The target is a bacterial Trm112 family protein: MGNVNLDKDLLAILCCPETKQAVHLADEPLIERLNDQVARGELRNKAGQPVKEKLDGGLIRADRKILYPVRDDIPVMLIDEGIPLEPYL

The starting binder is a nanobody, numbered sequentially along its chain: QVQLQESGGGLVQPGGSLRLSCAASGFTSSIIAMRWYRQAPGEEREFVAFIYIRSGRTNYADSVKGRFTISRDNGKNTLYLQMNSLKPEDTAVYFCVAFNLYERSSWGQGTQVTVSS

The two are predicted to dock like this:
């Protein structure tokens, strides 16, 4: 399923900008669940802002607490735009 | 901080061609991808094309596929958009954007493209 096509070399060097933990491409079921929340206007980022655009994919932090969105094959690696996952797991 | 300067816009007849340039300066080593967006008056900004800097992989909006080509000069920090077979609906301000890892994106001021008889 080729919804996200990140550059392999880029993916190998990415980490959480806050904690430096590794990040990994999130699986499709998680992205689908988050996008259901986007459609209902219920998904919020760390800044407390509603996430209004569907995610093409995401980079999940190793501790599974934060997901960073991927849109148009570009990761959004900004601390405030990370999506806390606990309410949705 | 990266600074971007677009150039190459102008007035062109339908069916014509233009080549836009975007010169990047400053701390350009953090750039991982570059994009072209466009915005017509009263409309939302529209994705046009992007390129990953290290791999050279590209992607295009459906509305421009086969007509526009994004490229860059490895010896210079310059991004290009070759626009062929231009149509009136391509009329917009075109913005160059550099995506910097872990930092806000850098935007140029835009260059006007007008396609009219």
């Amino acid at each position: 399923m080729g919804n996200v096509n990140l550059d392999k070399d880029l993916l190998a060097i990415l980490c959480c900008p806050e904690t430096k933990q590794a990040v990994h491409l999130a699986d499709e079921p998680l992205i689908e669940r988050l996008n259901d929340q986007v459609a209902r206007g219920e998904l919020r980022n760390k800044a407390g802002q509603p996430v209004k655009e569907k995610l093409d994919g995401g980079l999940i932090r190793a501790d599974r607490k934060i997901l960073y969105p991927v849109r148009d094959d570009i990761p959004v690696m900004l601390i405030d735009e990370g999506i806390p996952l606990e309410p949705y797991l | 901080q990266v600074q971007l300067q677009e150039s190459g816009g102008g007035l062109v007849q339908p069916g014509g061609s233009l080549r836009l340039s975007c010169a990047a300066s400053g701390f350009t080593s953090s750039i991982i991808a570059m994009r072209w967006y466009r915005q017509a008056p009263g409309e939302e900004r529209e994705f046009v094309a992007f390129i990953y800097i290290r791999s050279g992989r590209t992607n295009y909006a459906d509305s421009v596929k086969g007509r526009f080509t994004i490229s860059r000069d490895n010896g210079k920090n310059t991004l290009y958009l070759q626009m062929n077979s231009l149509k009136p609906e391509d009329t917009a301000v075109y913005f160059c954007v550099a995506f910097n890892l872990y930092e806000r994106s850098s935007w140029g001021q835009g260059t006007q493209v007008t396609v009219s008889s």

Every structure and every change in binding described here is computed rather than measured.

Would you expect the binder mutations R35K in CDR1 and Y102S in CDR3 to destabilise the complex? Yes, it is likely destabilised. Lysine keeps arginine's charge, while serine gives up an aromatic ring. Neither design settles into a reliable pose, so contacts cannot explain the decline, and the starting design remains the parent.

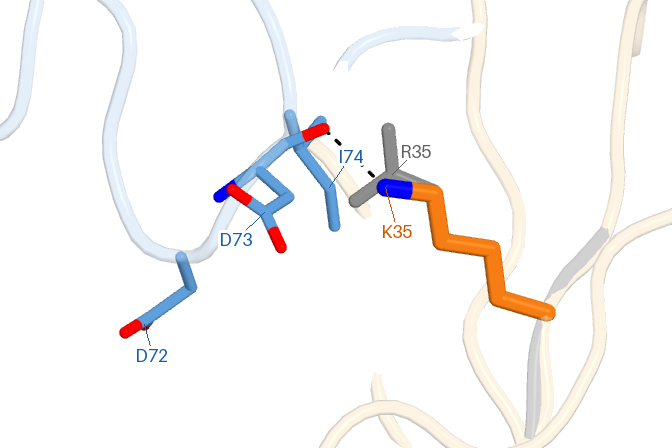
R35K near target D72, D73 and I74, with the old binder laid onto the new pose, the old side chain gray, the new one orange and target residues blue. Each close-up shows one of several predicted models, with close polar atoms joined by dashes; only those that persist from model to model count as bonds in the text.

Is L101W with Y102M, both in CDR3, bad news for binding? Yes, predicted binding suffers. The pair moves the aromatic bulk one position along the loop, but the binder still has no well-defined placement from which to read a cause. Both mutations are dropped.

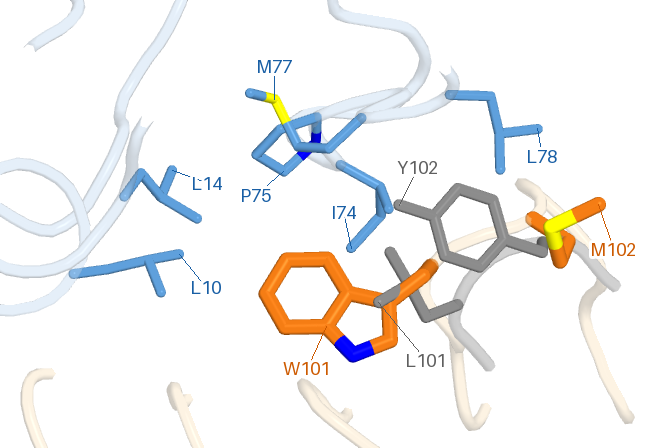
L101W and Y102M near target L10, L14, I74 and M77, with the old binder laid onto the new pose.

Say we engineer I32F into CDR1 and E103Q into CDR3. Gain, loss, or no real change? A predicted gain. A credible pose emerges, with binder F32 against target L10, I74 and P75, and binder Q103 grazing target L78. A broad, nonpolar ring suits that greasy patch, though removing the glutamate's charge may also help. This variant becomes the parent.

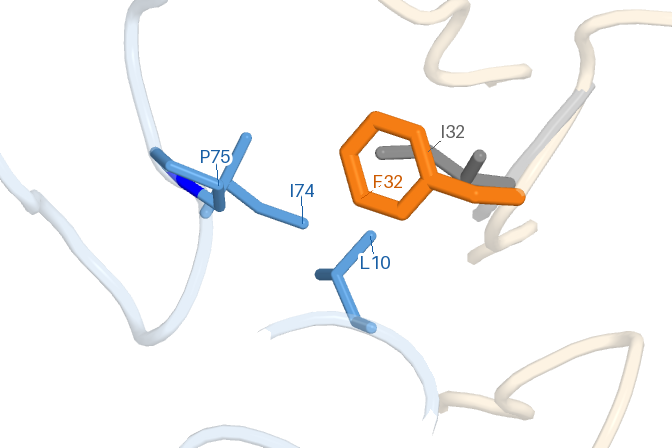
I32F beside target L10, I74 and P75.

Should we expect Y102D to leave binding intact, or change it? It changes much for the worse in the prediction. The parent's Y102 lies against target P17 and M77 and hydrogen-bonds to the backbone of C15. With aspartate there is no dependable pose, probably because a short, charged side chain is a poor partner for that nonpolar surface.

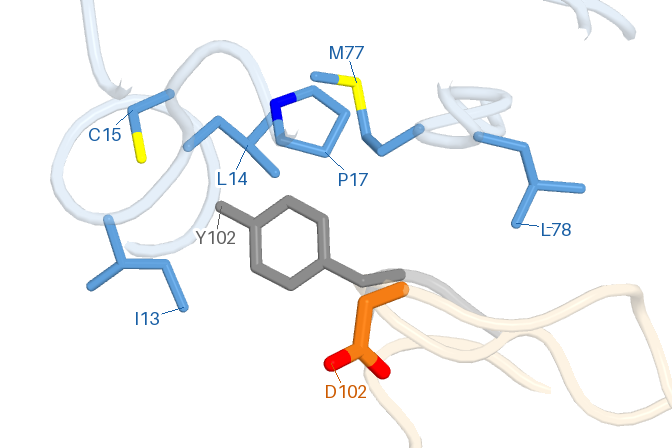
Y102D among target L14, C15, P17 and M77.

Would Y102P destabilise the complex? Yes, it is likely destabilised severely, and the pose becomes uncertain. Proline carries no charge, but it lacks tyrosine's reach and the hydroxyl that can bond to target C15. It may also bend CDR3 out of shape. The parent keeps Y102.

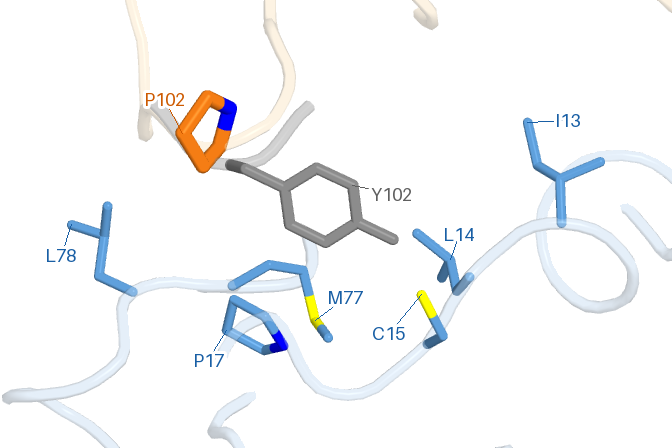
Y102P among target L14, C15, P17 and M77.

Is S55Y in CDR2, together with L101R in CDR3, bad news? Yes, predicted binding suffers badly, with no clear pose left. Binder S55 had hydrogen-bonded to target D7, and binder L101 had brushed target L10, I13 and L14. Tyrosine may crowd the first site, or arginine may bring an unpaired charge to the second. Neither is kept.

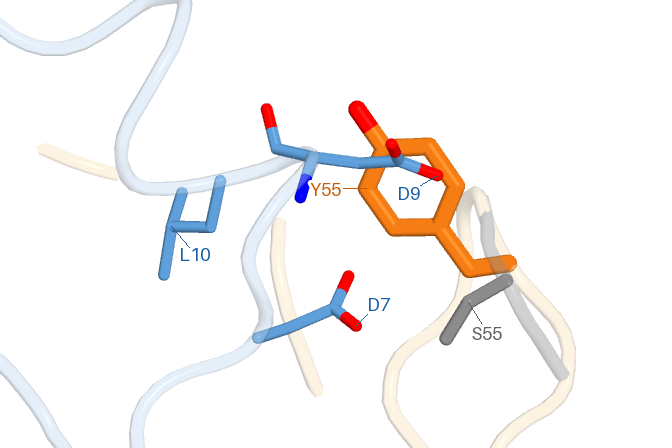
S55Y near target D7, D9 and L10, with the variant laid onto the parent's pose.

Suppose we introduce R54Y in CDR2 and F99Y in CDR3. Gain, loss, or no real change? A large predicted gain. Where binder R54 only skimmed target D9 and I13, Y54 rests on D9, L10 and I13, plausibly because a flat ring covers this helical surface better than a flexible, charged chain. Binder Y99 touches target I74, as F99 did.

Elsewhere, binder F50 gains contact with target D73, L101 settles against target I13, and the S55 backbone bonds to target D7. The contacts point toward position 54, but the mutations arrive together, and both pass into the new parent.

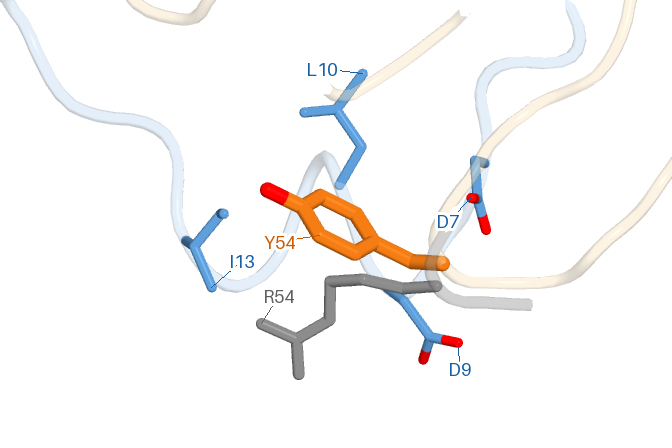
R54Y beside target D7, D9, L10 and I13.

Will S55N leave binding intact, or change it? The modelled change is sharply for the worse. Serine bonds to target D7 through both side chain and backbone, whereas asparagine hardly reaches it. Binder F50, Y52 and R57 also lose their packing against target D73, L6 and N5, respectively. Being polar seems insufficient here, and serine's small size may matter too. S55 stays.

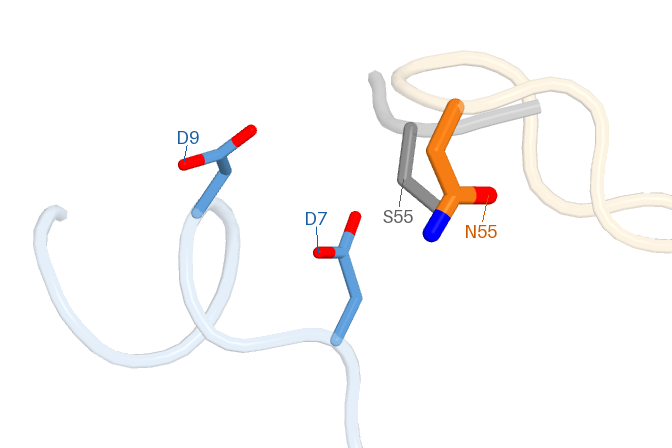
S55N beside target D7 and D9.

Would you expect Y54M with Y102V to destabilise the complex? Yes, it is likely much less stable, and its geometry is unresolved. The parent's Y54 covers target D9, L10 and I13, while its Y102 covers L14, P17 and M77 and bonds to C15. Both replacements are hydrophobic, but neither supplies a ring or a hydroxyl. The pair is discarded.

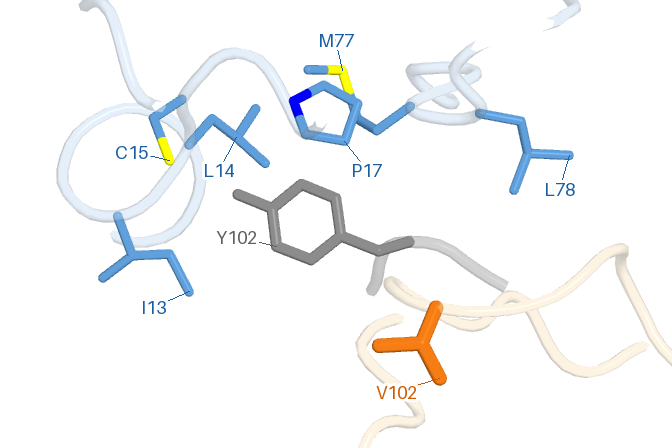
Y102V among target L14, C15, P17 and M77.

Is Y54M bad news when paired with Y102L? Yes, predicted binding falls steeply. Leucine is longer than valine, yet no trustworthy pose results. The same tyrosine contacts are given up, so we cannot tell how much of the loss belongs to position 54. The parent is unchanged.

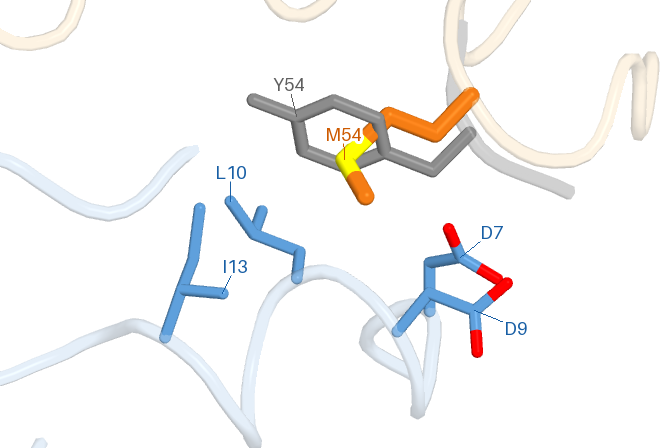
Y54M beside target D7, D9, L10 and I13.

Say we make F50M in CDR2. Gain, loss, or no real change? A large predicted loss. Binder F50 presses against target D73 and I74, which methionine only grazes. Binder Y52 also loses contact with target L6, Y54 with D9, and the S55 backbone its bond to D7. The rigid ring may help seat all of CDR2, and it is retained.

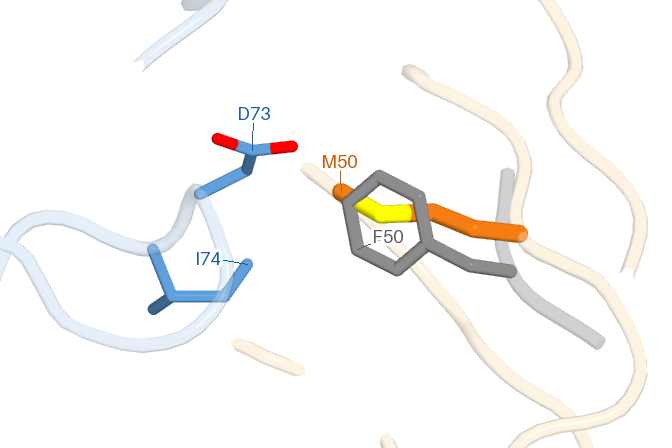
F50M beside target D73 and I74.

Should Y52A in CDR2, combined with Y99F, leave binding intact or change it? It is predicted to change much for the worse. Binder Y52 lies on target L6 and D7 and bonds to the D73 backbone, while alanine makes no lasting contact. Binder F50, R57 and L101 also lose packing. Since F99 still meets target I74, emptying position 52 is the likelier cause, though it is not isolated. Neither mutation is adopted.

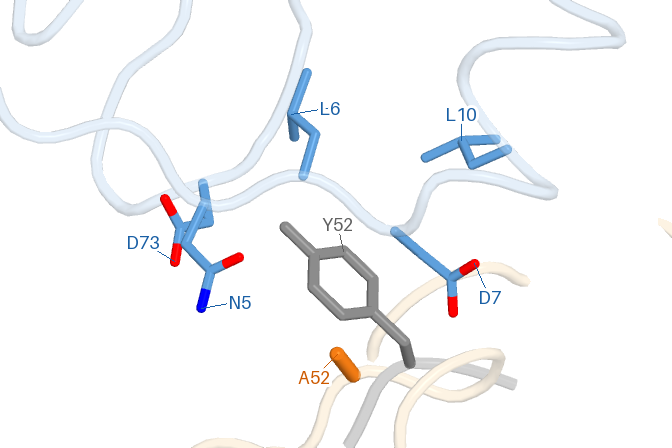
Y52A near target N5, L6, D7 and D73.

Would Y102I destabilise the complex? Yes, it is likely destabilised greatly, leaving no convincing pose. Isoleucine could in principle suit target L14, P17 and M77, but it is shorter than tyrosine and its side chain cannot bond to C15. Made alone, this mutation suggests that hydrophobicity is not enough, and Y102 remains.

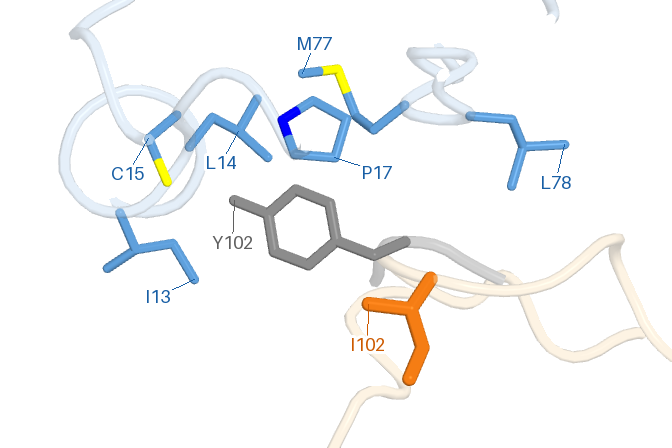
Y102I among target L14, C15, P17 and M77.

Is F32D with the CDR2 mutation R57K bad news? Yes, predicted binding suffers heavily and the placement becomes unreliable. Aspartate puts a charge where binder F32 met nonpolar target L10, I74 and P75. Lysine may fail to reproduce R57's hydrogen bonds to the side chain and backbone of target N5. Either could be responsible, and both are dropped.

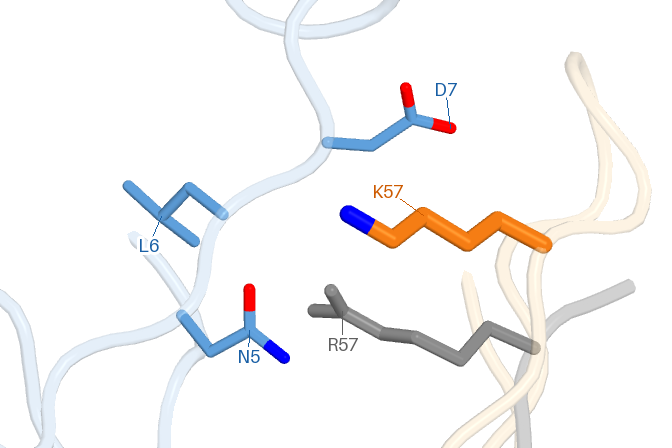
R57K near target N5, L6 and D7.

Suppose we build in F32L and Y102L. Gain, loss, or no real change? A large predicted loss, without a settled pose. Leucine keeps both binder sites nonpolar, but offers less surface to target L10, I74 and P75 at one and to L14, P17 and M77 at the other. Because position 102 is already sensitive, this says little about F32L alone. The parent keeps both rings.

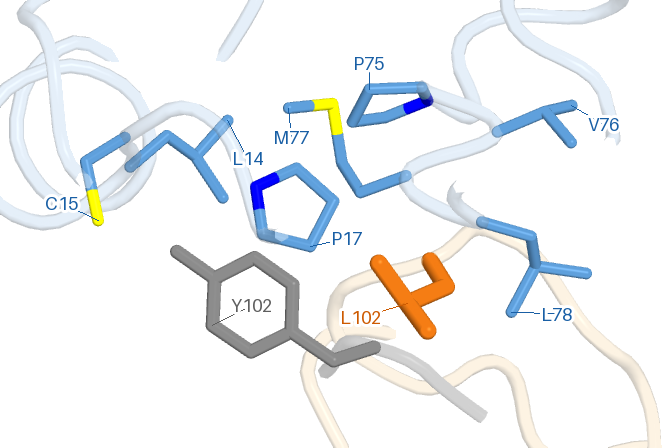
Y102L near target L14, C15, P17 and M77, with the variant laid onto the parent's pose.

Will Y99R with Q103E leave binding intact, or change it? The computed change is far for the worse, and no firm pose remains. Binder Y99 sat on target I74, and Q103 lightly touched target L78. Both mutations bring charge next to nonpolar side chains, which may be costly, but their effects cannot be separated. Neither goes forward.

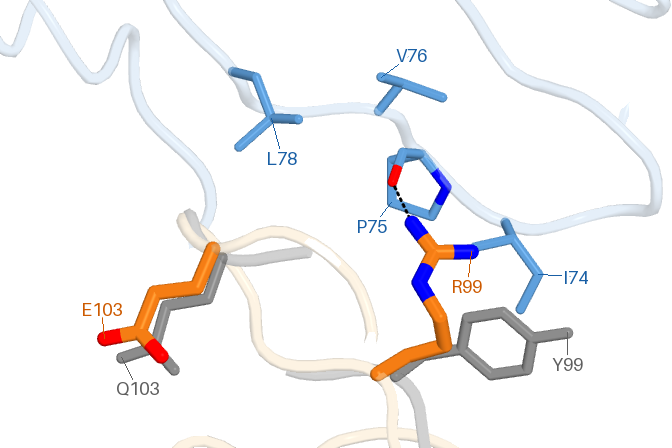
Y99R and Q103E near target I74, P75, V76 and L78.

Would you expect S55A, with R104K in CDR3, to destabilise the complex? Yes, it is likely much destabilised, with the pose in doubt. Alanine lacks the hydroxyl that binder S55 offers target D7. Binder R104 lies along target L78 and forms a salt bridge with E81, an arrangement the shorter lysine may not match. The parent stands.

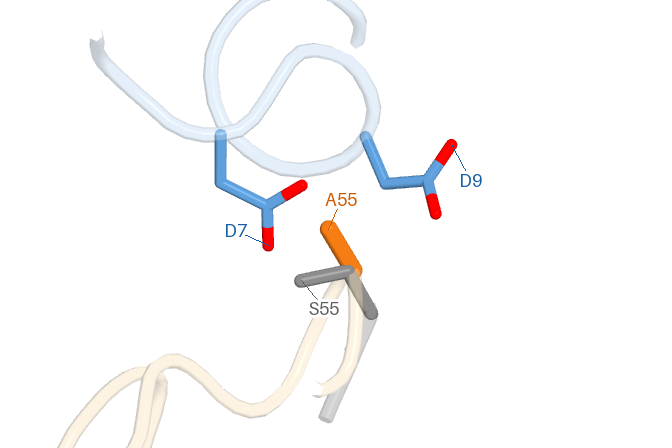
S55A near target D7 and D9, with the variant laid onto the parent's pose.

Is Y52R bad news for binding? No, it is good news: predicted binding rises. Tyrosine lay on target L6 and D7 and bonded to the D73 backbone. Arginine keeps the D7 contact, forms a salt bridge with D73 and bonds to the N5 backbone.

Binder R57 gives up its packing on target N5 and its bond to that backbone, but gains a salt bridge with D7, which binder Y54 now also touches. A long, positive side chain appears well matched to these acidic loops. This variant becomes the parent.

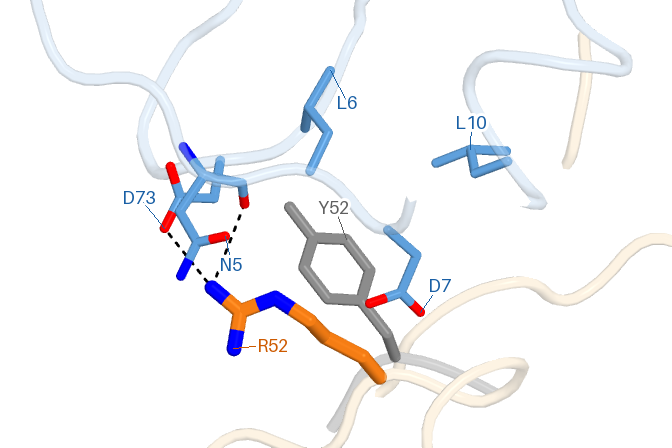
Y52R among target N5, L6, D7 and D73.

Say we engineer in S55R and R57L. Gain, loss, or no real change? A large predicted loss, with no reliable pose. Leucine cannot replace binder R57's hydrogen bond to target N5 or its salt bridge with D7. Arginine at 55 might seem to suit D7, but may be too bulky for serine's place. Both mutations are set aside.

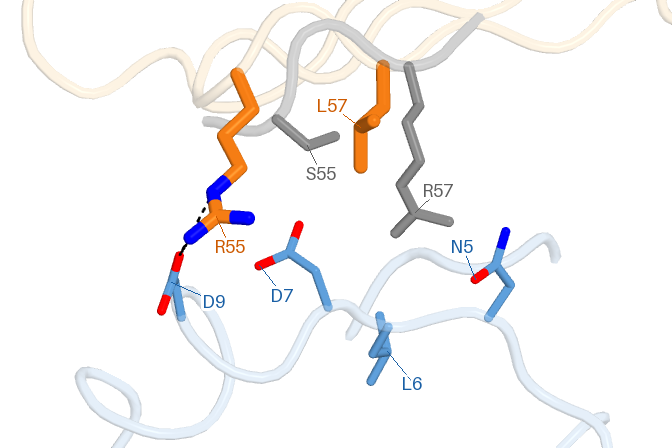
S55R and R57L near target N5, L6, D7 and D9.

The best design overall carries I32F, Y52R, R54Y, F99Y and E103Q. It is predicted to bind far better than the start, with a confidently modelled interface: QVQLQESGGGLVQPGGSLRLSCAASGFTSSIFAMRWYRQAPGEEREFVAFIRIYSGRTNYADSVKGRFTISRDNGKNTLYLQMNSLKPEDTAVYFCVAYNLYQRSSWGQGTQVTVSS

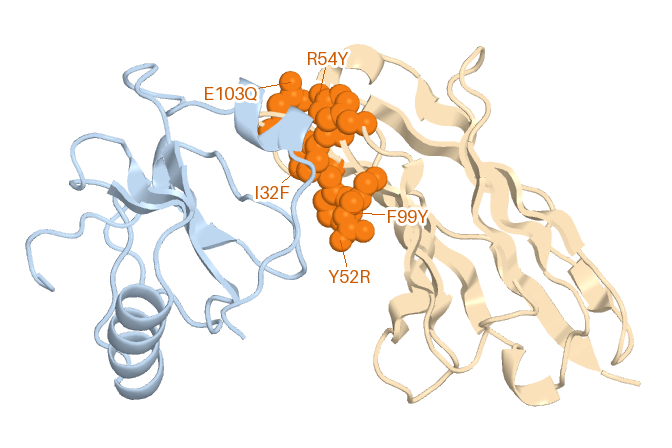
The final complex, with the target pale blue, the binder pale orange and side chains that differ from the start as orange spheres.

The predictions favor aromatic rings over this target's nonpolar surface. Binder F32 covers target L10, I74 and P75, F50 covers D73 and I74, Y54 spans D7, D9, L10 and I13, and Y99 meets I74, while the aliphatic L101 adds contact with I13. Binder Y102 combines packing on target L14, P17 and M77 with a bond to the C15 backbone. Single mutations support the rings at 50 and 102, whereas evidence for the others comes from pairs.

Around that surface, the predictions favor arginines facing acidic residues: binder R52 with target D73, R57 with D7, R104 with E81, and R35 against D72 and its backbone. Position 55 appears to need a small hydrogen-bonding side chain, serine, for target D7. The changes to avoid, on these predictions, are trading the rings for aliphatic side chains, placing charge against the nonpolar patches, and enlarging S55.